# Editing an antibody Fv against a Hymenobacteraceae lipocalin-like domain-containing protein

Target sequence: MKNLSLLCLFAVALMAAKCGSGPNFPKEVYGKTWLYSYEEDSADVRTYRPNTFDFPASRGRTGFMIKEDGTFINYAIAPTDGLEEQPGKWTAQSKNVITVELEGAPGKLHTIEVLSGTPTVLKIKRKSSEDQ

Starting design: VH: EVKLLESGGGLVQPGGSLKLSCAASGFIFSIHYMNWVRQAPGKGLEWIGEILPDDWTINYTPSLKDKFIISRDNAKNTLYLQMIKVRSEDTALYYCVREGRGPQPGLSWGQGTLVTVSA VL: QAVVTQESALTTSPGETVTLTCRSSTGAVTTSNYVNWVQEKPDHLFTGLIGGTSNRAPGVPARFSGSLIGDKAALTITGAQTEDEAIYFCALWYGKYAVFGGGTKLTVL

Predicted starting complex, target first:
Amino acid sequence: MKNLSLLCLFAVALMAAKCGSGPNFPKEVYGKTWLYSYEEDSADVRTYRPNTFDFPASRGRTGFMIKEDGTFINYAIAPTDGLEEQPGKWTAQSKNVITVELEGAPGKLHTIEVLSGTPTVLKIKRKSSEDQ
Amino acid sequence: EVKLLESGGGLVQPGGSLKLSCAASGFIFSIHYMNWVRQAPGKGLEWIGEILPDDWTINYTPSLKDKFIISRDNAKNTLYLQMIKVRSEDTALYYCVREGRGPQPGLSWGQGTLVTVSA
Amino acid sequence: QAVVTQESALTTSPGETVTLTCRSSTGAVTTSNYVNWVQEKPDHLFTGLIGGTSNRAPGVPARFSGSLIGDKAALTITGAQTEDEAIYFCALWYGKYAVFGGGTKLTVL
Repeated sequence: MKNLSLLCLFAVALMAAKCGSGPNFPKEVYGKTWLYSYEEDSADVRTYRPNTFDFPASRGRTGFMIKEDGTFINYAIAPTDGLEEQPGKWTAQSKNVITVELEGAPGKLHTIEVLSGTPTVLKIKRKSSEDQ
Repeated sequence: EVKLLESGGGLVQPGGSLKLSCAASGFIFSIHYMNWVRQAPGKGLEWIGEILPDDWTINYTPSLKDKFIISRDNAKNTLYLQMIKVRSEDTALYYCVREGRGPQPGLSWGQGTLVTVSA
Repeated sequence: QAVVTQESALTTSPGETVTLTCRSSTGAVTTSNYVNWVQEKPDHLFTGLIGGTSNRAPGVPARFSGSLIGDKAALTITGAQTEDEAIYFCALWYGKYAVFGGGTKLTVL
């Protein structure tokens, strides 16, 4: 707590305005392709696994990547039955919540609350713009 | 036993709006891709769109985007179709359809709800 | 947008084997199209028969089978019965969207 706040201010001046006000996600959350493992859901908690996970067979799976630089990539089913990247941005709403807006759907906001993240599993809650 | 029960159909004037509901039971709703399909009088089947288990990924027939809003409430086991600025060509039976998965393949159909657009 | 084409009508007799086909305007039909077959009976009673190209839905009689034959999807009824008189639709997925064929009216005399 001592000089961490001051050191954080110096770092933020060079990088981004996320120090002290940005999300406190485990580092494992960033930079991975997380695919929806809906078979592992419980109540309103959604489970995601890395794209290397041995998923049960199904039609293509949706997912996302959260990058530290504020980039968000949504993964949708492509016309060729692969994954299609849909770029967007995220902004911090609180220590564990981000707001997401995709370039292809301006004005349609989603929130993602990260409950936990490990190298192999990500658990979240989220709301669509229709809930707001 | 899979059950899909559509409701909310009826008579609506051109330019009006209408929201259809589909109550689902007998299966785990939250893990299934859900669809709306319609059949106009004397016509074949027209796929309207689907909504994925993530409840924010919605895909529409390209010519029908902007006419419909599909949503779902996984806690209530309910699928919705919001119809926007309806026209006479939107007169049809509207079906709630569950997309099958490995152990339960094939499409599961409701009995449909009739929407009549009358000037 | 893709067009899915089916025979408009076919006639068969009880005990005969009949094959209905489903063609895509975009090219050969594959397992990536997740072919479904649907039966329509009066009045607007829809029953899913086949999903994922060849997988029979629960409760569907074994005489119904789905396959890929050449560039087309096929629904084969082995030993057709009078109650099989119906309209049969195929549906093909193209990644983000699906297209139904125009339907085949099967008459069983």

Every statement about binding here is inferred from computed structures, and neither structures nor outcomes are measured. Numbering runs sequentially along each chain, without an antibody numbering scheme.

In the starting model, target loop residue Arg59 forms salt bridges with heavy-chain Glu50 and Glu99 and lies against heavy-chain Tyr33, light-chain Tyr34 and light-chain Trp93. CDR-H2 reaches target Thr62 and the strands bearing Tyr36, Arg46, His110 and Arg126. Each step starts from the best design so far.

## The light-chain rim, CDR-H1 and CDR-H2

Problem 1. Can you tell how predicted binding shifts, if at all, with light-chain p.Tyr94His?

Solution. It probably shifts downward, so the edit is dropped. This CDR-L3 tyrosine only grazes target Pro79. The more polar histidine yields no reliable model of the complex, so contacts cannot explain the result.

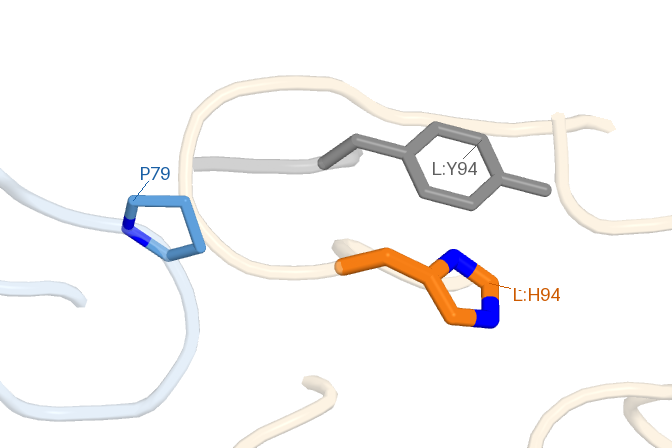
Light-chain p.Tyr94His beside target Pro79, with the old side chain gray, the new one orange and target residues blue. The close-ups each come from a single predicted structure, whose polar contacts are dashed; the text goes by what most predictions agree on, which may be fewer bonds.

Problem 2. True or false: heavy-chain p.Leu52Tyr with p.Asp54Tyr makes a weaker predicted binder.

Solution. True, far weaker, and neither edit is kept. Heavy-chain Leu52 rests on target Thr62, while heavy-chain Asp54 hydrogen-bonds to that threonine and, through its backbone, to target Arg46 and Arg126. Two bulky rings may crowd this patch, but the variant's placement is uncertain.

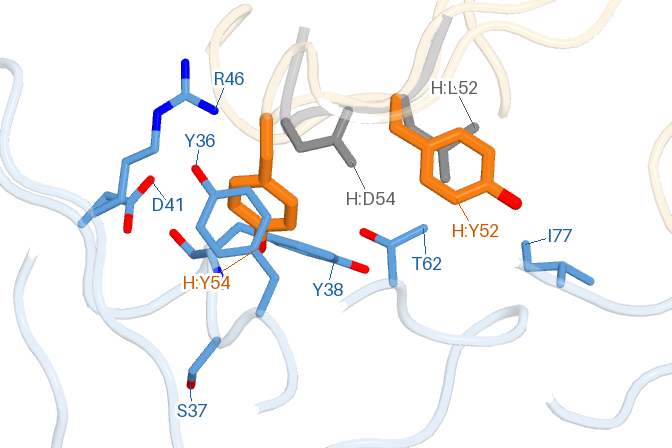
Heavy-chain p.Leu52Tyr and p.Asp54Tyr, overlaid near target Tyr36, Arg46 and Thr62.

Problem 3. How would heavy-chain p.Ile31Ser change engagement with the target?

Solution. It strengthens predicted engagement and is carried forward. The CDR-H1 isoleucine leans on target Tyr38, whereas serine lightly brushes target Tyr36, Tyr38 and Asp41. Heavy-chain Leu52 and Trp56 gain contact with target Ile77 and Val100 respectively, although heavy-chain Asp55 loses its salt bridge to target Arg46. A smaller side chain may let the neighboring loop settle better.

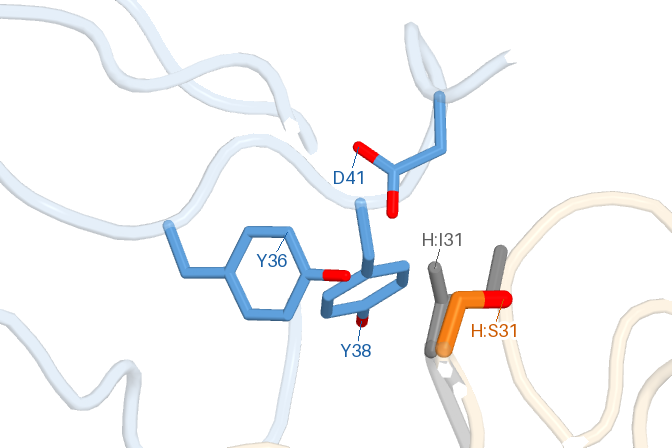
Heavy-chain p.Ile31Ser, overlaid near target Tyr36, Tyr38 and Asp41.

Problem 4. Would the heavy-chain p.Trp56Phe variant bind better or worse than the best design so far?

Solution. Far worse, by prediction, so tryptophan stays. Its indole touches target Phe72, Asn74, Val100, Leu102, His110 and Arg126 and hydrogen-bonds to the backbone of target Lys108. Phenylalanine, smaller and lacking the ring NH, loses that bond and no longer reaches target Phe72 or Val100.

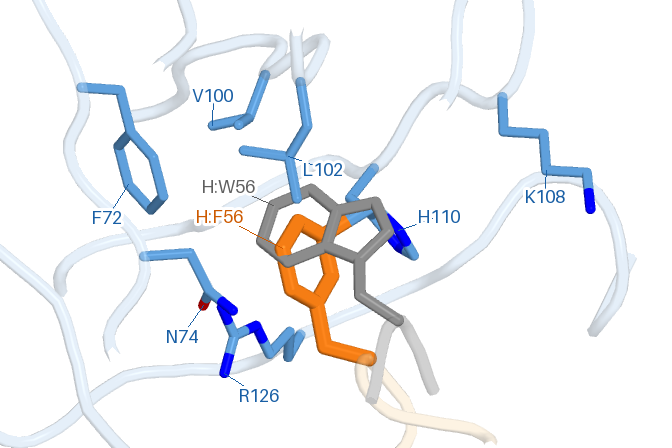
Heavy-chain p.Trp56Phe among target Phe72, Val100, Lys108 and His110.

Problem 5. How does modelled binding shift, if at all, with heavy-chain p.Leu52Pro and p.Asp54Gly?

Solution. It shifts sharply downward, and both are discarded. The leucine contacts target Thr62 and Ile77, and the aspartate now only skims the target. No dependable pose emerges for the variant. Rigid proline and flexible glycine may together distort CDR-H2.

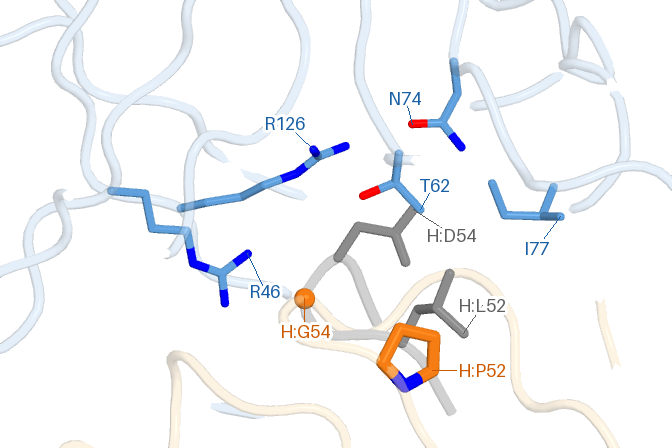
Heavy-chain p.Leu52Pro and p.Asp54Gly near target Arg46, Thr62 and Ile77.

Problem 6. True or false: heavy-chain p.Ser31Arg weakens predicted binding.

Solution. True, by a large margin, so serine remains. It sits lightly against target Tyr36, Tyr38 and Asp41, while the arginine variant cannot be placed with confidence. Despite the nearby acid, there may be too little room for a long, positive side chain.

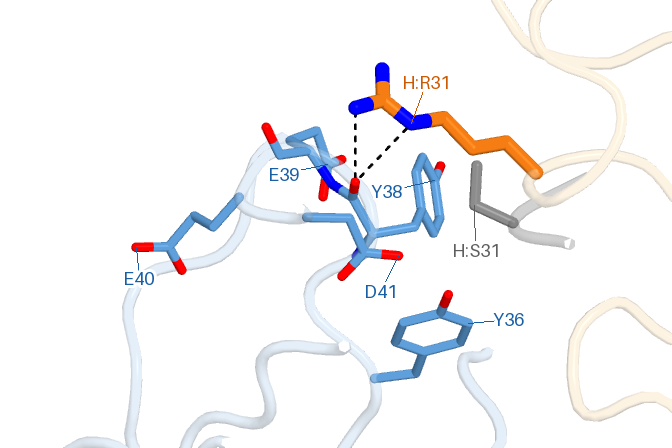
Heavy-chain p.Ser31Arg near target Tyr36, Tyr38 and Asp41.

## Around target Arg59

Problem 7. How would light-chain p.Tyr34Val change engagement with the target?

Solution. It greatly weakens computed engagement and is dropped. This CDR-L1 tyrosine lies against target Ser58 and Arg59 and hydrogen-bonds to the serine's backbone. Short, nonpolar valine keeps only the arginine contact.

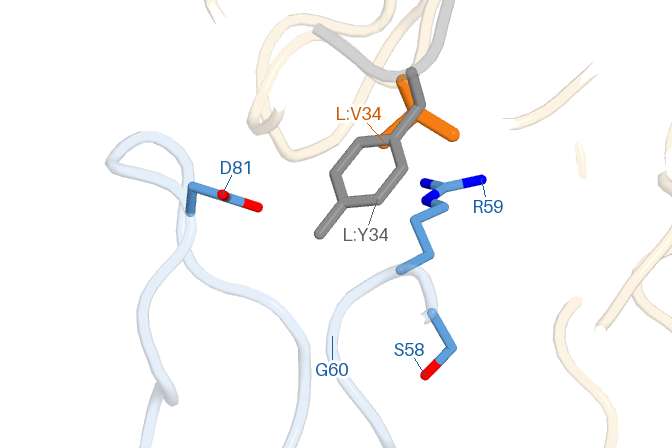
Light-chain p.Tyr34Val beside target Ser58, Arg59 and Asp81.

Problem 8. Would heavy-chain p.Leu52Phe with light-chain p.Trp93Arg bind better or worse than the best design so far?

Solution. The prediction is far worse, and neither is kept. Phenylalanine preserves the leucine's contacts with target Thr62 and Ile77. The new arginine, however, puts a positive charge where an aromatic ring lay against target Arg59. Repulsion is a plausible cause, though neither edit is tested alone.

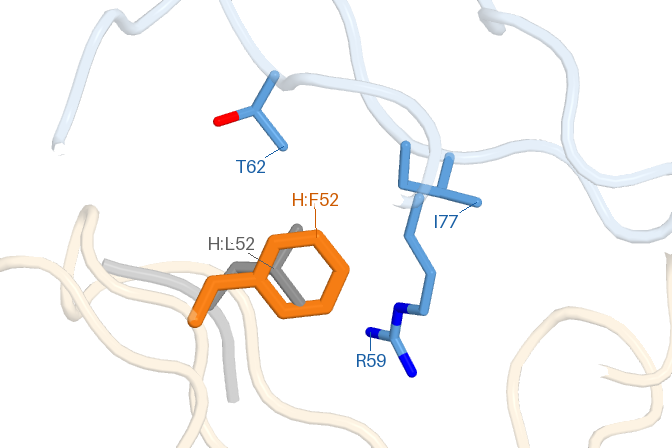
Heavy-chain p.Leu52Phe with target Arg59, Thr62 and Ile77.

Problem 9. Can you say how predicted binding shifts, if at all, with light-chain p.Tyr34Asn?

Solution. It falls steeply, so tyrosine stays. Asparagine still meets target Arg59 but loses both the packing and the hydrogen bond at target Ser58. Polarity without tyrosine's reach appears insufficient.

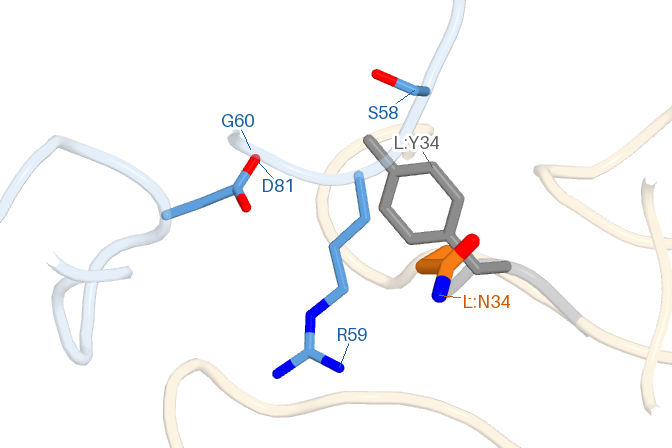
Light-chain p.Tyr34Asn beside target Ser58, Arg59 and Asp81.

Problem 10. True or false: light-chain p.Tyr34Thr makes a weaker predicted binder.

Solution. True, much weaker, and it is discarded. Threonine has a hydroxyl, yet it too keeps target Arg59 and loses target Ser58. All three replacements suggest that the long ring is needed to span the gap.

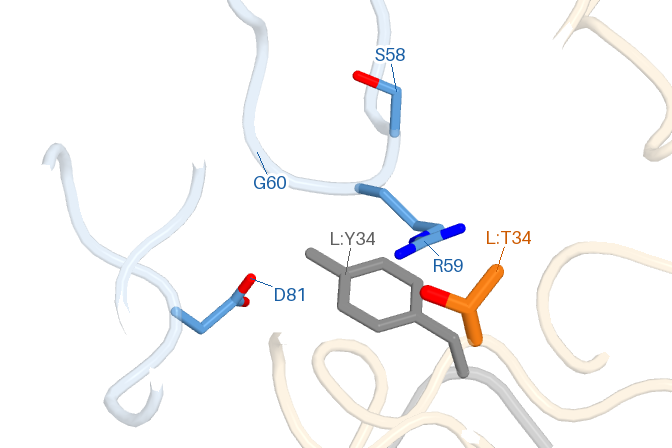
Light-chain p.Tyr34Thr beside target Ser58, Arg59 and Asp81.

Problem 11. How would heavy-chain p.Tyr33Phe change engagement with the target?

Solution. It strengthens modelled engagement and is carried forward. Removing the hydroxyl forfeits hydrogen bonds to the backbone of target Arg59 and Gly60, but the CDR-H1 ring still presses against target Arg59 and Ile77. Light-chain Tyr34 also gains packing against target Asp81. Perhaps the lost bonds do not repay the cost of shielding a hydroxyl from water.

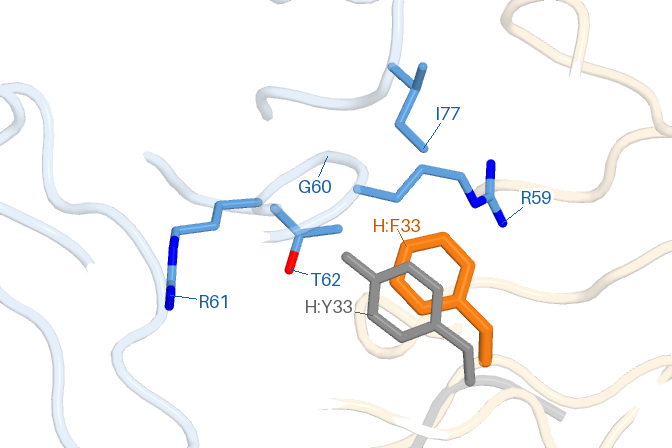
Heavy-chain p.Tyr33Phe near target Arg59, Gly60 and Ile77.

## The target's strands and the edges of the site

Problem 12. With heavy-chain Phe33 in place, would heavy-chain p.Trp56Phe bind better or worse than the best design so far?

Solution. Predicted binding is far worse, and tryptophan is retained. Phenylalanine sits against target His110, Arg126 and Ser128, giving up target Phe72, Asn74, Val100 and Leu102. Hydrogen bonds to target Lys108 and His110 also vanish. A restored salt bridge from heavy-chain Asp55 to target Arg46 apparently cannot compensate.

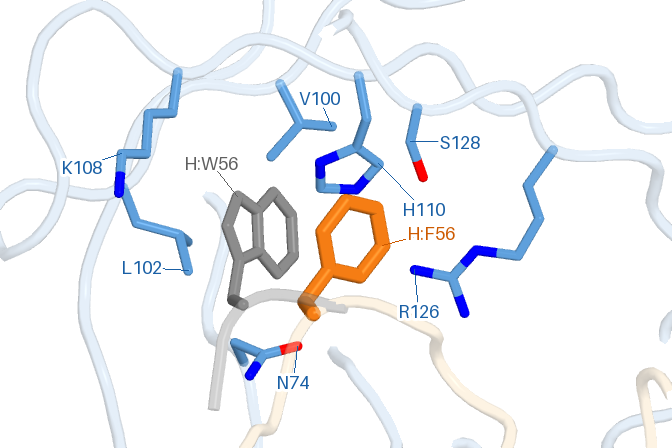
Heavy-chain p.Trp56Phe among target Val100, Leu102, His110 and Arg126.

Problem 13. How does computed binding shift, if at all, with heavy-chain p.Ile28Leu?

Solution. It drops a long way, so isoleucine stays. This CDR-H1 residue only grazes target Asp41 and Ala43, and leucine sits more firmly on the alanine. Elsewhere, light-chain Tyr34 loses target Asp81 and regains its bond to target Ser58. The local contacts do not explain so large a loss.

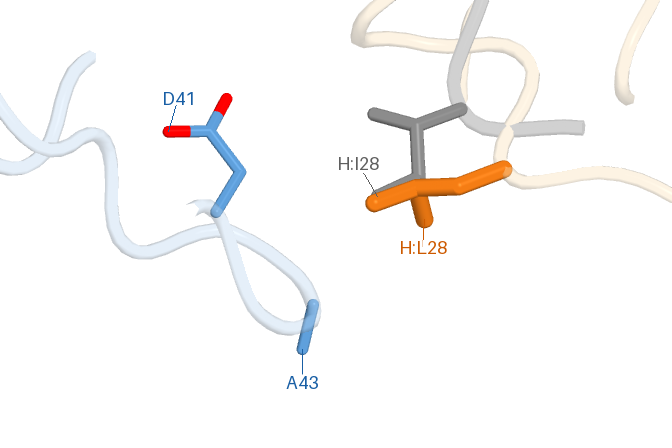
Heavy-chain p.Ile28Leu beside target Asp41 and Ala43.

Problem 14. True or false: heavy-chain p.Leu52Met weakens predicted binding.

Solution. False; it barely shifts, and the edit is not adopted. Methionine keeps the leucine's contacts with target Thr62 and Ile77 but loses target Ala76, while neighboring hydrogen bonds rearrange. A flexible hydrophobic side chain of similar size seems an adequate substitute.

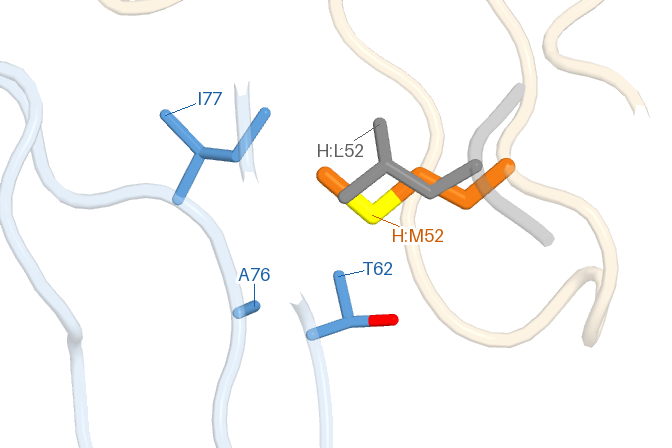
Heavy-chain p.Leu52Met against target Thr62, Ala76 and Ile77.

Problem 15. How would light-chain p.Tyr94Val change engagement with the target?

Solution. It leaves predicted engagement about the same, and tyrosine remains. The faint touch on target Pro79 disappears, as does the backbone bond from light-chain Gly95 to target Arg59. The ring seems dispensable, so histidine's probable penalty in step 1 may have another cause.

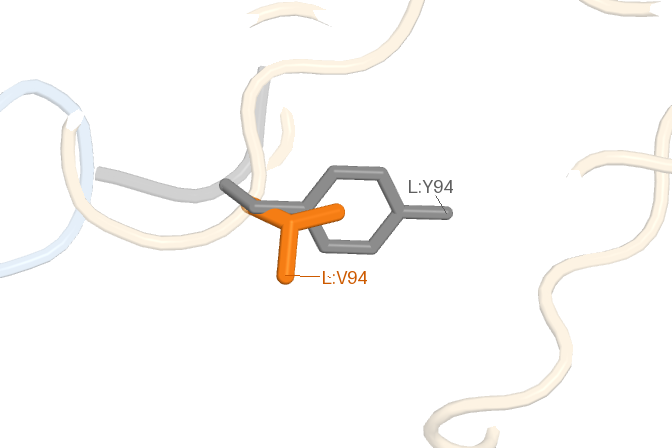
Light-chain p.Tyr94Val, with no target residue near enough to draw.

Problem 16. Would the heavy-chain p.Ser31Ala variant bind better or worse than the best design so far?

Solution. Neither; it is expected to bind about equally, and serine stays. Both residues rest on target Tyr36. Taken with isoleucine and arginine, this suggests that small size matters more here than a hydroxyl.

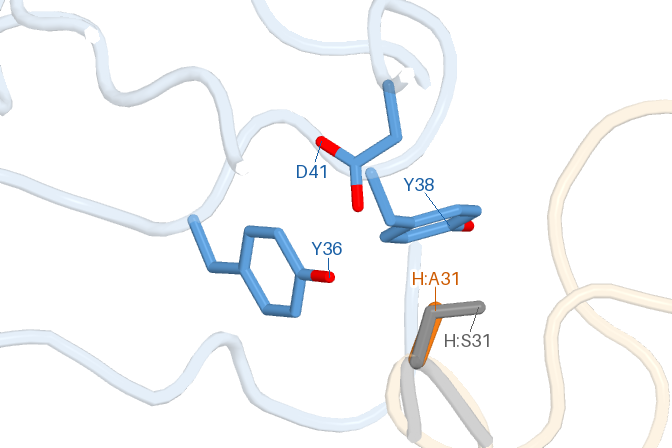
Heavy-chain p.Ser31Ala near target Tyr36, Tyr38 and Asp41.

Problem 17. Can you tell how predicted binding shifts, if at all, with heavy-chain p.Ser30Gly and p.Pro53Asp?

Solution. It shifts strongly upward, and both are kept. Each position retains its backbone hydrogen bond to target Arg46. Aspartate preserves proline's contact with target Tyr36 and adds packing and a hydrogen bond at target Thr62, whose hydroxyl suits a carboxylate. Heavy-chain Phe33 also reaches that threonine, while heavy-chain Arg101 and light-chain Tyr34 bond to the backbone of target Gly60 and Ser58 respectively. Freer loops may help, but neither edit can be credited alone.

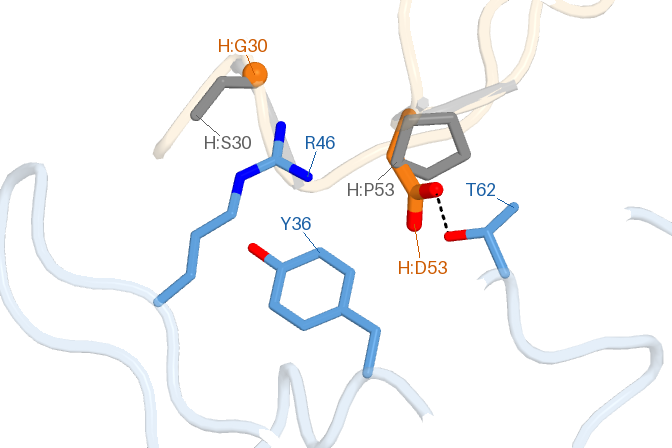
Heavy-chain p.Ser30Gly and p.Pro53Asp near target Tyr36, Arg46 and Thr62.

## The whole interface

The best design overall carries heavy-chain p.Ser30Gly, p.Ile31Ser, p.Tyr33Phe and p.Pro53Asp. It is predicted to bind far better than the start, with a confidently modelled interface.

Final design: VH: EVKLLESGGGLVQPGGSLKLSCAASGFIFGSHFMNWVRQAPGKGLEWIGEILDDDWTINYTPSLKDKFIISRDNAKNTLYLQMIKVRSEDTALYYCVREGRGPQPGLSWGQGTLVTVSA VL: QAVVTQESALTTSPGETVTLTCRSSTGAVTTSNYVNWVQEKPDHLFTGLIGGTSNRAPGVPARFSGSLIGDKAALTITGAQTEDEAIYFCALWYGKYAVFGGGTKLTVL

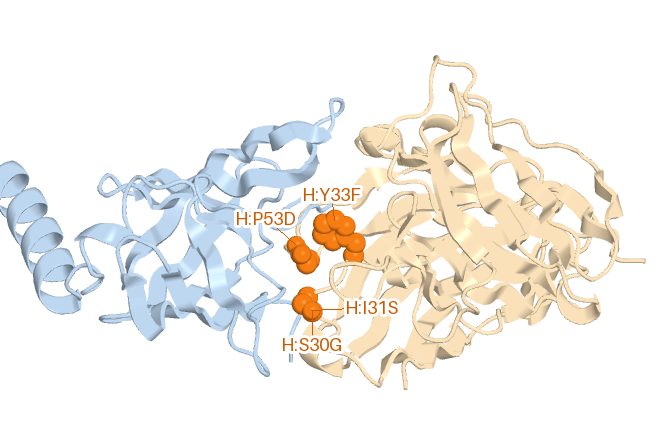
The final complex, with the target pale blue, the binder pale orange and side chains that differ from the start as orange spheres.

The predictions favor two anchors. One surrounds target Arg59 with acids, heavy-chain Glu50 and Glu99, and with aromatic rings: heavy-chain Phe33, light-chain Trp93 and light-chain Tyr34, whose hydroxyl reaches target Ser58 and Asp81. The other is heavy-chain Trp56, which covers target Phe72, Val100 and Leu102 while hydrogen-bonding nearby.

Between them, the models prefer serine or alanine at heavy-chain 31, leucine or methionine at heavy-chain 52, and heavy-chain Gly30 paired with Asp53. They disfavor shortening light-chain Tyr34 or heavy-chain Trp56, a large residue at heavy-chain 31, and leucine at heavy-chain 28. Paired edits also caution against a positive charge beside target Arg59, and against two tyrosines, or proline with glycine, at heavy-chain 52 and 54.